# Fitting a minibinder to a response regulator

The surface covered by this binder was mostly helical, a patch of methionines, isoleucines and aromatic rings with charged residues along its edges. It belonged to a Flavobacteriaceae response regulator, a protein with CheY-like receiver, AAA-type ATPase and DNA-binding domains.

Target sequence: MKRILIVDDDRIIGEMLKYMFNFRGFEVWVTANAGEAYHTILQQKIELIILDKFLAGLDGIALCTTLTTNKNTAHVPVIMMSAHPEIKMECLRAGASAFISKPFEMNTLFENIEKVLGK

Starting binder, 63 residues: MSARGQALITFINFLIDVFRERGMEKAVEDFQKDKSKVPFLNDEEVEELFYKAKKRADELLAQ

Computed backbone of the complex, before any changes:
């Protein structure tokens, strides 16, 4: 069972995502806090990070950069999700393993997860 | 459209896939067994989502 962390500043949206991931056999944690994200990754041995936080202010890209360059977390792939498709290349340059445009179908997200974890 | 509205649409589309795989009766049973995992929806919202998902699934099968 893969251990996933979802970072999202809307608790209700995070819980909807968590349910859908749980239904597919993932074990999921949700946080809205970048500092808490770091500790959760280490404590729960997270294997994939979903950044579903508002990225227009660049907080999500900064977190992605931090996670992908920190020796203790750099091995964990990051998927970024945003309603702002124009930031895709910046997300990938920050080290994200994939970028998902909102709105999306869950099957598309699951396919990207499989690719990221199989690489 | 709001972020919550987009998430609800994503959730409805997820339910459509479940409904296509399992049928309405089984899907409702599975969802109700996991009700503690969706505390953000009340019973009326649950029924409305399943009704919309079934309607959409029937439309897709009729094409």
């Amino acid at each position: 069972m893969k251990r996933i962390l979802i970072v999202d500043d809307d608790r209700i949206i995070g819980e909807m995502l968590k349910y859908m991931f749980n239904f597919r056999g993932f074990e999921v944690w949700v946080t809205a806090n970048a500092g808490e994200a770091y500790h959760t990754i280490l404590q729960q041995k997270i294997e994939l990070i979903i950044l579903d936080k508002f990225l227009a202010g660049l907080d999500g890209i900064a977190l992605c950069t931090t996670l992908t360059t920190n020796k203790n977390t750099a091995h964990v792939p990051v998927i970024m999700m945003s309603a702002h498709p124009e930031i895709k290349m910046e997300c990938l340059r920050a080290g994200a393993s994939a970028f998902i445009s909102k709105p999306f179908e869950m099957n598309t997200l699951f396919e990207n997860i499989e690719k990221v974890l199989g690489k | 459209m709001s972020a919550r509205g987009q998430a609800l649409i994503t959730f409805i589309n997820f339910l459509i896939d479940v409904f296509r795989e399992r049928g309405m009766e089984k899907a409702v049973e599975d969802f109700q067994k996991d009700k503690s995992k969706v505390p953000f929806l009340n019973d009326e919202e649950v029924e409305e989502l399943f009704y919309k998902a079934k309607k959409r699934a029937d439309e897709l099968l009729a094409q």

However plausible they seem, all structures and binding effects here were computed, not measured. Each step made one or more replacements in the template, meaning the best design so far.

## Step 1: Gln6Glu, Tyr51Lys and Lys54Arg

The starting binder had no reliable pose, so Gln6 in its first helix and Tyr51 and Lys54 in its third had no assignable partners. With all three replaced, predicted binding rose sharply, and this variant became the template.

Arg54 lay against the target's Tyr19, while Glu6 and Lys51 made no lasting contact. Arginine's flat, charged tip suits an aromatic ring, but its share of the gain was not isolated.

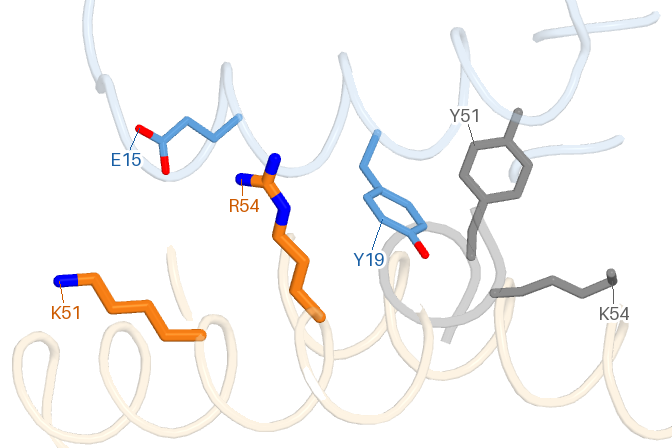
Lys54Arg and Tyr51Lys near target Glu15 and Tyr19, with old side chains gray, new ones orange and target residues blue. These views use one predicted model apiece and draw its polar contacts as dashes; some don't hold up in repeat predictions, and the text doesn't count them.

## Step 2: Arg4Lys, Glu6Lys and Arg54Ala

Arg4 formed a salt bridge with target Asp10 and rested on Ile12 and Ile13. Glu6 had no regular partner, and Arg54 touched Tyr19. With these replacements, modelled affinity fell steeply.

No dependable pose remained. Losing both arginines may have loosened the two helices, though the charge reversal at position 6 could also have mattered.

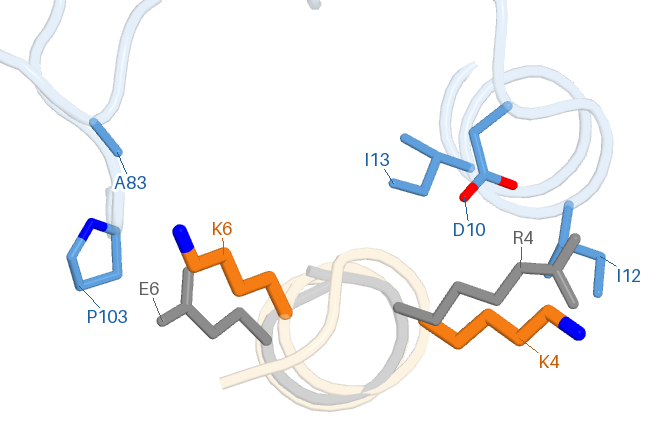
Arg4Lys and Glu6Lys, with target Asp10, Ile12 and Ile13.

## Step 3: Ser36Gly

Ser36, in the binder's second helix, had no persistent target contact. The glycine form was predicted to perform far worse than the template.

Gly36 made none either, yet the binder shifted, losing contacts with target Ile12, Glu15 and Met16 and moving toward Phe23 and Arg24. Glycine's flexibility may have unsettled the fold.

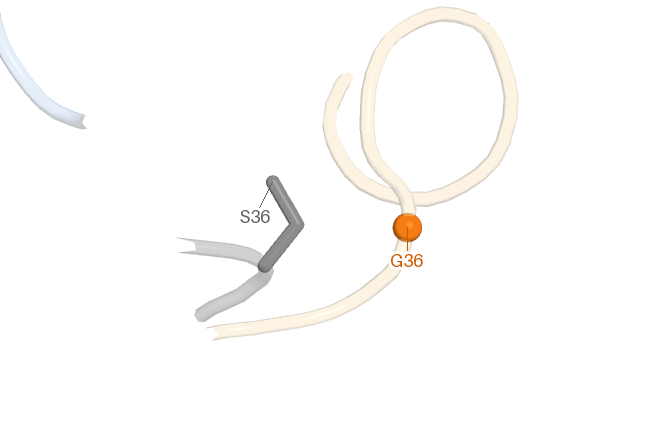
Ser36Gly, with the old binder overlaid on the new pose.

## Step 4: Ala7Pro

Ala7, in the first helix, sat against target Ile13. Modelled in complex, the proline variant appeared a much weaker binder.

Pro7 still touched Ile13, and binder Asp58 gained packing on Tyr19, so contacts did not explain the loss. Proline lacks the backbone hydrogen a helix needs and probably strained this one.

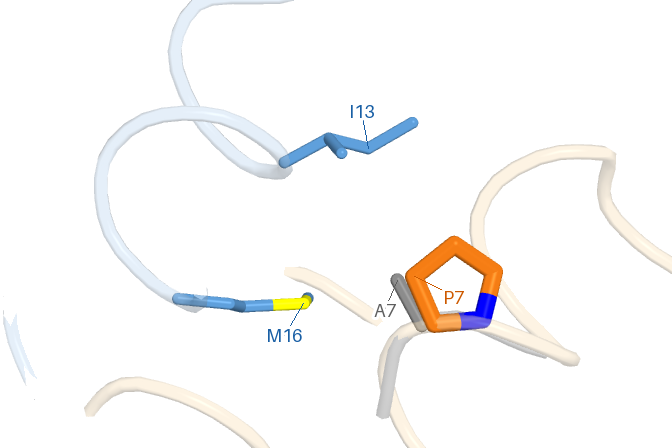
Ala7Pro beside target Ile13 and Met16.

## Step 5: Glu6Tyr, Thr10Phe and Phe11Met

Glu6 had no steady partner, Thr10 touched target Met20 and Met106, and Phe11 nestled among Met16, Tyr19 and Met20. When all three were replaced, computed binding dropped heavily.

The model found no convincing pose. Crowding at position 10 and the missing ring at 11 were both possible causes.

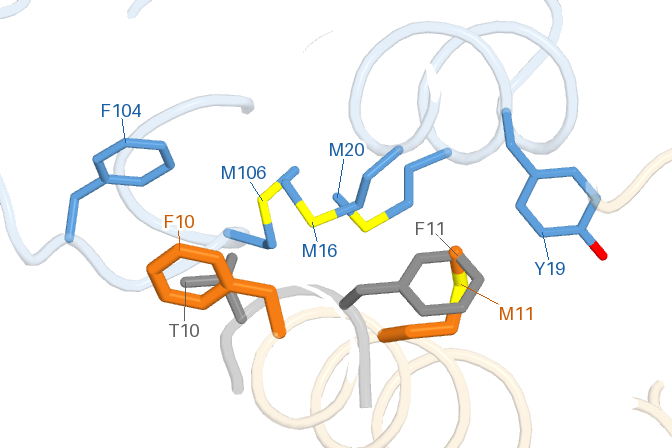
Phe11Met and Thr10Phe, with target Met16, Tyr19, Met20, Phe104 and Met106.

## Step 6: Phe50Ile

Phe50, in the third helix, covered target Glu15 and Met16. With isoleucine introduced, predicted affinity fell a long way.

Ile50 made no stable contact, and the binder moved, separating its Glu47 from Ile12 and its Arg54 and Asp58 from Tyr19. The shorter, branched side chain apparently lacked the reach to anchor this helix.

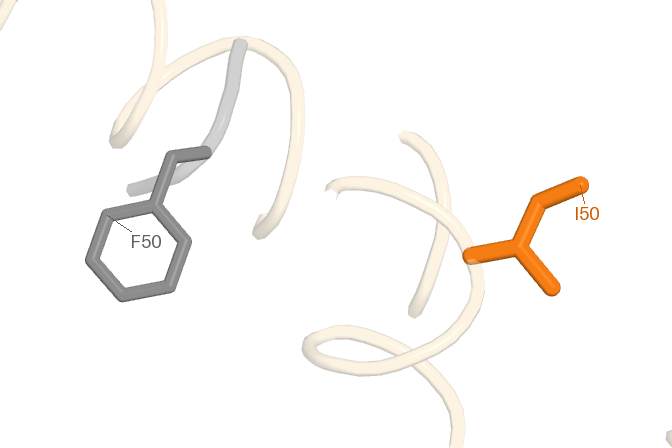
Phe50Ile, with the old binder overlaid on the new pose.

## Step 7: Leu61Phe

Leu61, near the binder's C-terminus, leaned on target Phe23. The phenylalanine form fared far worse than the template in the prediction.

Phe61 lost that contact, and the pose shifted, taking binder Glu47 and Phe50 off their partners. The larger, rigid ring probably did not fit where leucine had.

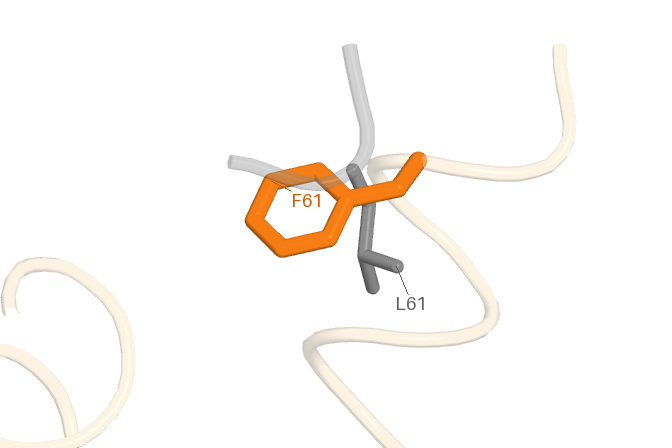
Leu61Phe, with the old binder overlaid on the new pose.

## Step 8: Glu6Asp, Phe14His and Asp58Leu

Glu6 lacked a regular partner, Phe14 lay among target Met20, Phe23 and Met106, and Asp58 hydrogen-bonded to Tyr19. The modelled variant looked a much weaker binder.

Its placement became uncertain. Histidine brought polarity to a greasy site, and leucine could not keep the hydrogen bond; either might have contributed.

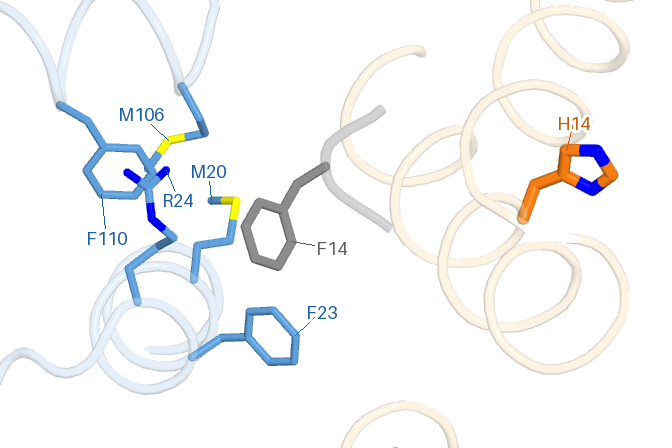
Phe14His, with target Met20, Phe23, Arg24, Met106 and Phe110.

## Step 9: Ala57Gly

Ala57, in the third helix, only grazed target Tyr19. With glycine there, predicted binding rose clearly, and the variant became the new template.

Gly57 still just brushed Tyr19, and binder Arg4 lost its packing on Asp10 while keeping the salt bridge. These contacts did not explain the gain. Removing the methyl group may have let the helix settle more comfortably around the tyrosine.

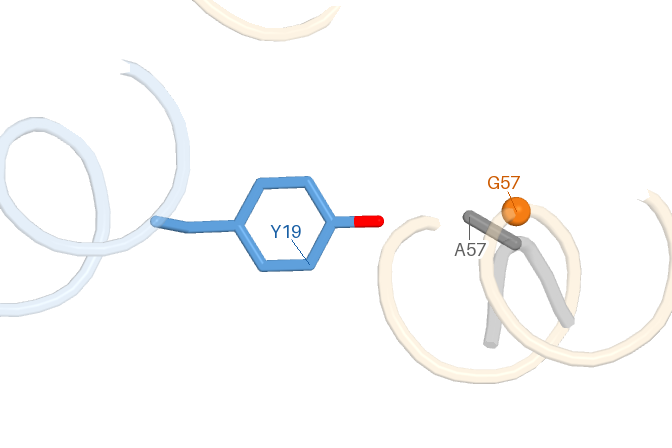
Ala57Gly beside target Tyr19.

## Step 10: Phe14Asn, Phe50Tyr and Asp58Tyr

In the new template, Phe14 touched target Met20, Phe23 and Met106, Phe50 covered Ile12, Glu15 and Met16, and Asp58 bonded to Tyr19. With the replacements introduced, computed affinity fell sharply.

Asn14 hydrogen-bonded to Arg24 and the Met20 backbone but left Phe23, as did binder Val18. Tyr50 bonded to Glu15 but left Ile12, and Tyr58 packed on Tyr19 and Phe23. The new polar bonds seemingly could not repay what was lost.

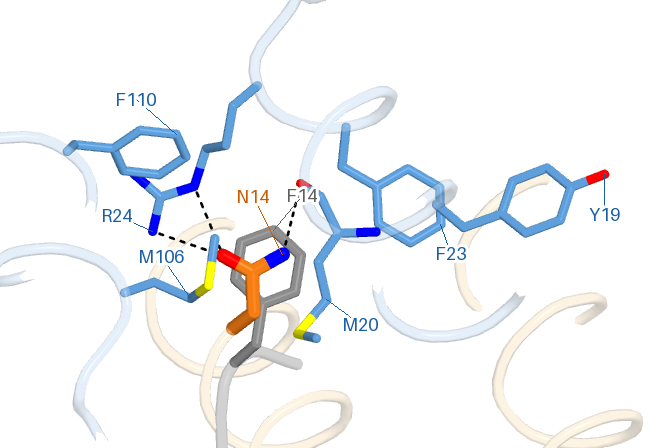
Phe14Asn, with target Tyr19, Met20, Phe23, Arg24 and Met106.

## Step 11: Leu61His

Leu61 still rested on target Phe23. The histidine form was predicted to perform far below the template.

His61 kept the contact, so simply touching Phe23 was not enough. Together with Leu61Phe, this suggested that the site preferred a flexible aliphatic side chain to a ring.

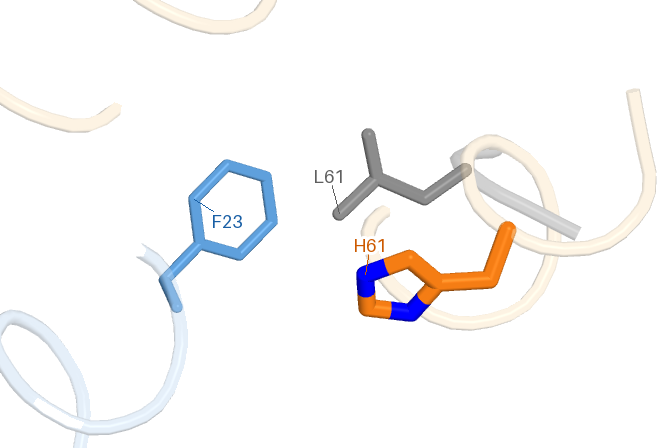
Leu61His beside target Phe23, with the old binder overlaid on the new pose.

## Step 12: Phe11Leu

Phe11 spanned target Met16, Tyr19 and Met20. In the modelled complex, the leucine variant appeared a weaker binder.

Leu11 held the methionines but not Tyr19, and binder Arg54 lost the template's salt bridge to Glu15, although some packing was gained elsewhere. Leucine probably filled this hydrophobic site less completely than the ring.

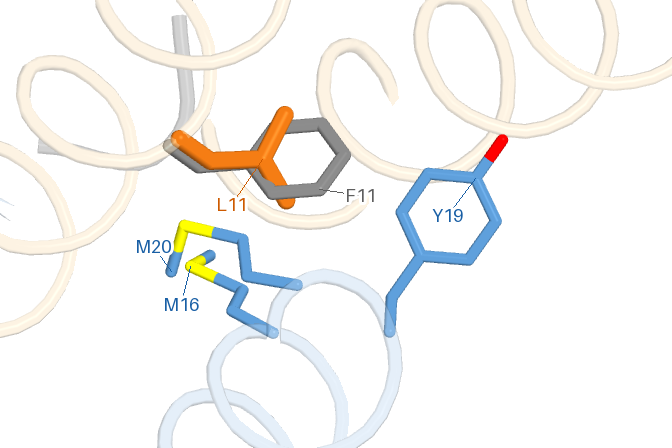
Phe11Leu, with target Met16, Tyr19 and Met20.

## Step 13: Ala3Leu, Arg4Val and Glu47Pro

Ala3 touched the target's Phe54, Arg4 paired with Asp10 beside Ile12 and Ile13, and Glu47 formed a salt bridge with Arg11 while resting on Ile12. After these replacements, binding dropped steeply in the model.

Leu3 and Val4 only skimmed the surface, and Pro47 had no lasting contact. Removing both charge pairs was a likely cause, perhaps compounded by proline in a helix.

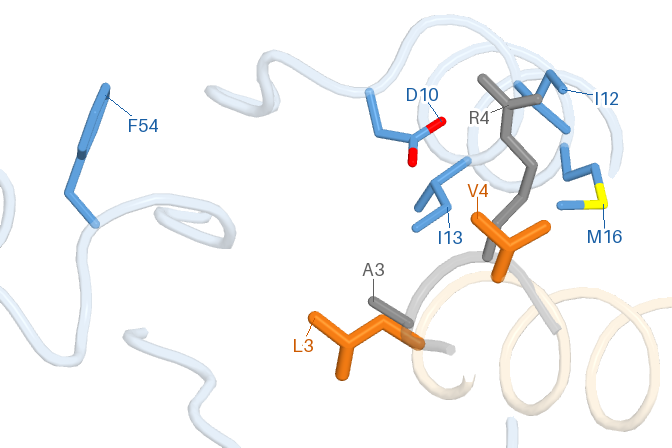
Arg4Val and Ala3Leu, with target Asp10, Ile12, Ile13 and Phe54.

## Step 14: Arg4His, Phe14Ile and Asp17Asn

Arg4 engaged target Asp10, Ile12 and Ile13, Phe14 lay among Met20, Phe23 and Met106, and Asp17 grazed Asn107. With all three changed, expected affinity fell greatly.

No pose could be trusted. Histidine, short and mostly neutral, was probably a poor partner for Asp10, but its effect could not be separated from the others.

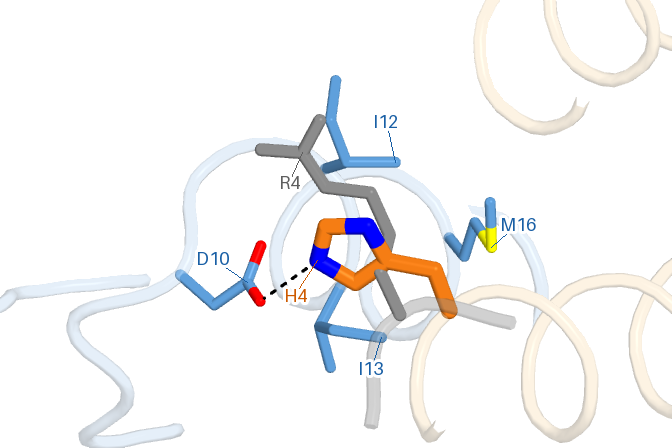
Arg4His, with target Asp10, Ile12, Ile13 and Met16.

## Step 15: Phe11Leu, Phe14Met and Arg54Met

The binder's Phe11 and Phe14 covered the target's methionine-rich center, while Arg54 paired with Glu15 and lay on Tyr19. This form was predicted to perform worse than the template.

Leu11 reached Tyr19 this time, and Met14 kept its predecessor's partners and added Tyr19. Met54 stayed on Tyr19 without the salt bridge. Preserving hydrophobic contact may have limited the damage, without matching the rings and the charge.

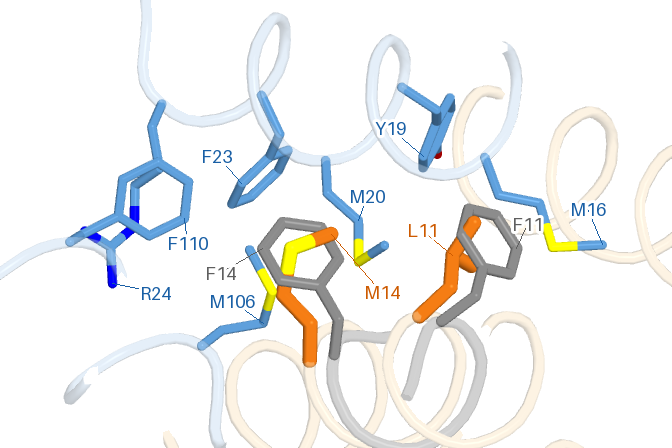
Phe14Met and Phe11Leu, with target Met16, Tyr19, Met20, Phe23 and Met106.

## Step 16: Phe14Ile, Leu15Val and Phe50Tyr

Phe14 touched target Met20, Phe23 and Met106, Leu15 brushed Tyr19, and Phe50 covered Ile12, Glu15 and Met16. The modelled variant seemed a far weaker binder.

Ile14 kept the same partners, but Val15 lost touch and Tyr50 left Ile12. The pose shifted, parting binder Phe11 from Met16 and Arg54 from Glu15. Adjacent beta-branched residues may have disturbed the first helix, though no replacement was tested alone.

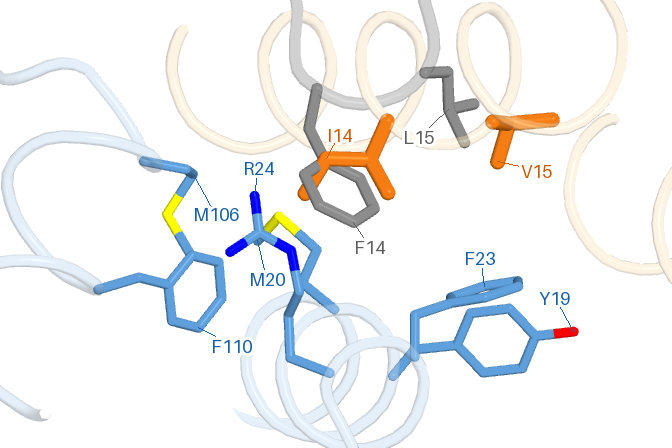
Phe14Ile and Leu15Val, with target Tyr19, Met20, Phe23 and Met106.

## What this target wants from a binder

The best design came from step 9 and carried Gln6Glu, Tyr51Lys, Lys54Arg and Ala57Gly. It had a confidently modelled interface and was predicted to bind far better than the starting binder.

Final sequence: MSARGEALITFINFLIDVFRERGMEKAVEDFQKDKSKVPFLNDEEVEELFKKARKRGDELLAQ

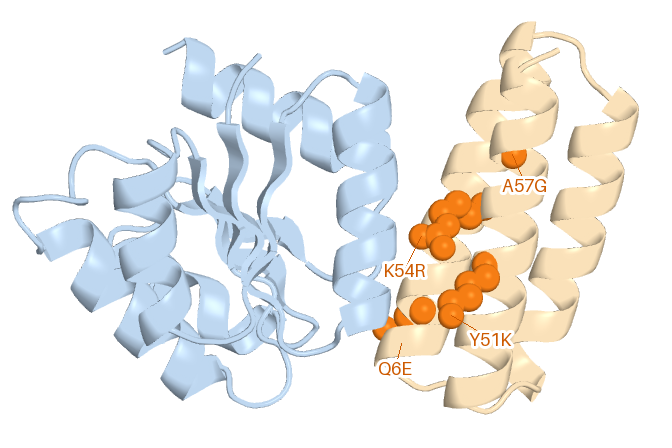
The final complex, with the target pale blue, the binder pale orange and side chains that differ from the start as orange spheres.

The predictions favored a hydrophobic center built from the binder's first and third helices: Phe11 on target Met16, Tyr19 and Met20, Phe14 on Met20, Phe23 and Met106, and Phe50 on Ile12, Glu15 and Met16. Single replacements supported the rings at 11 and 50, and leucine at 61 against Phe23; position 14 was only changed in combination. Binder Ala3, Ala7, Leu8, Thr10 and Val18 completed the packing.

Around that center, the favored design matched the target's polar groups, with binder Arg4 on Asp10, Glu47 on Arg11, Arg54 on Glu15 and Asp58 on Tyr19, though none of these pairings was tested alone. Glycine was preferred to alanine at binder position 57.

The predictions argued against proline at binder position 7, glycine at 36, rings at 61, smaller side chains in place of the central phenylalanines, and combinations that removed the salt bridges or traded hydrophobic packing for hydrogen bonds.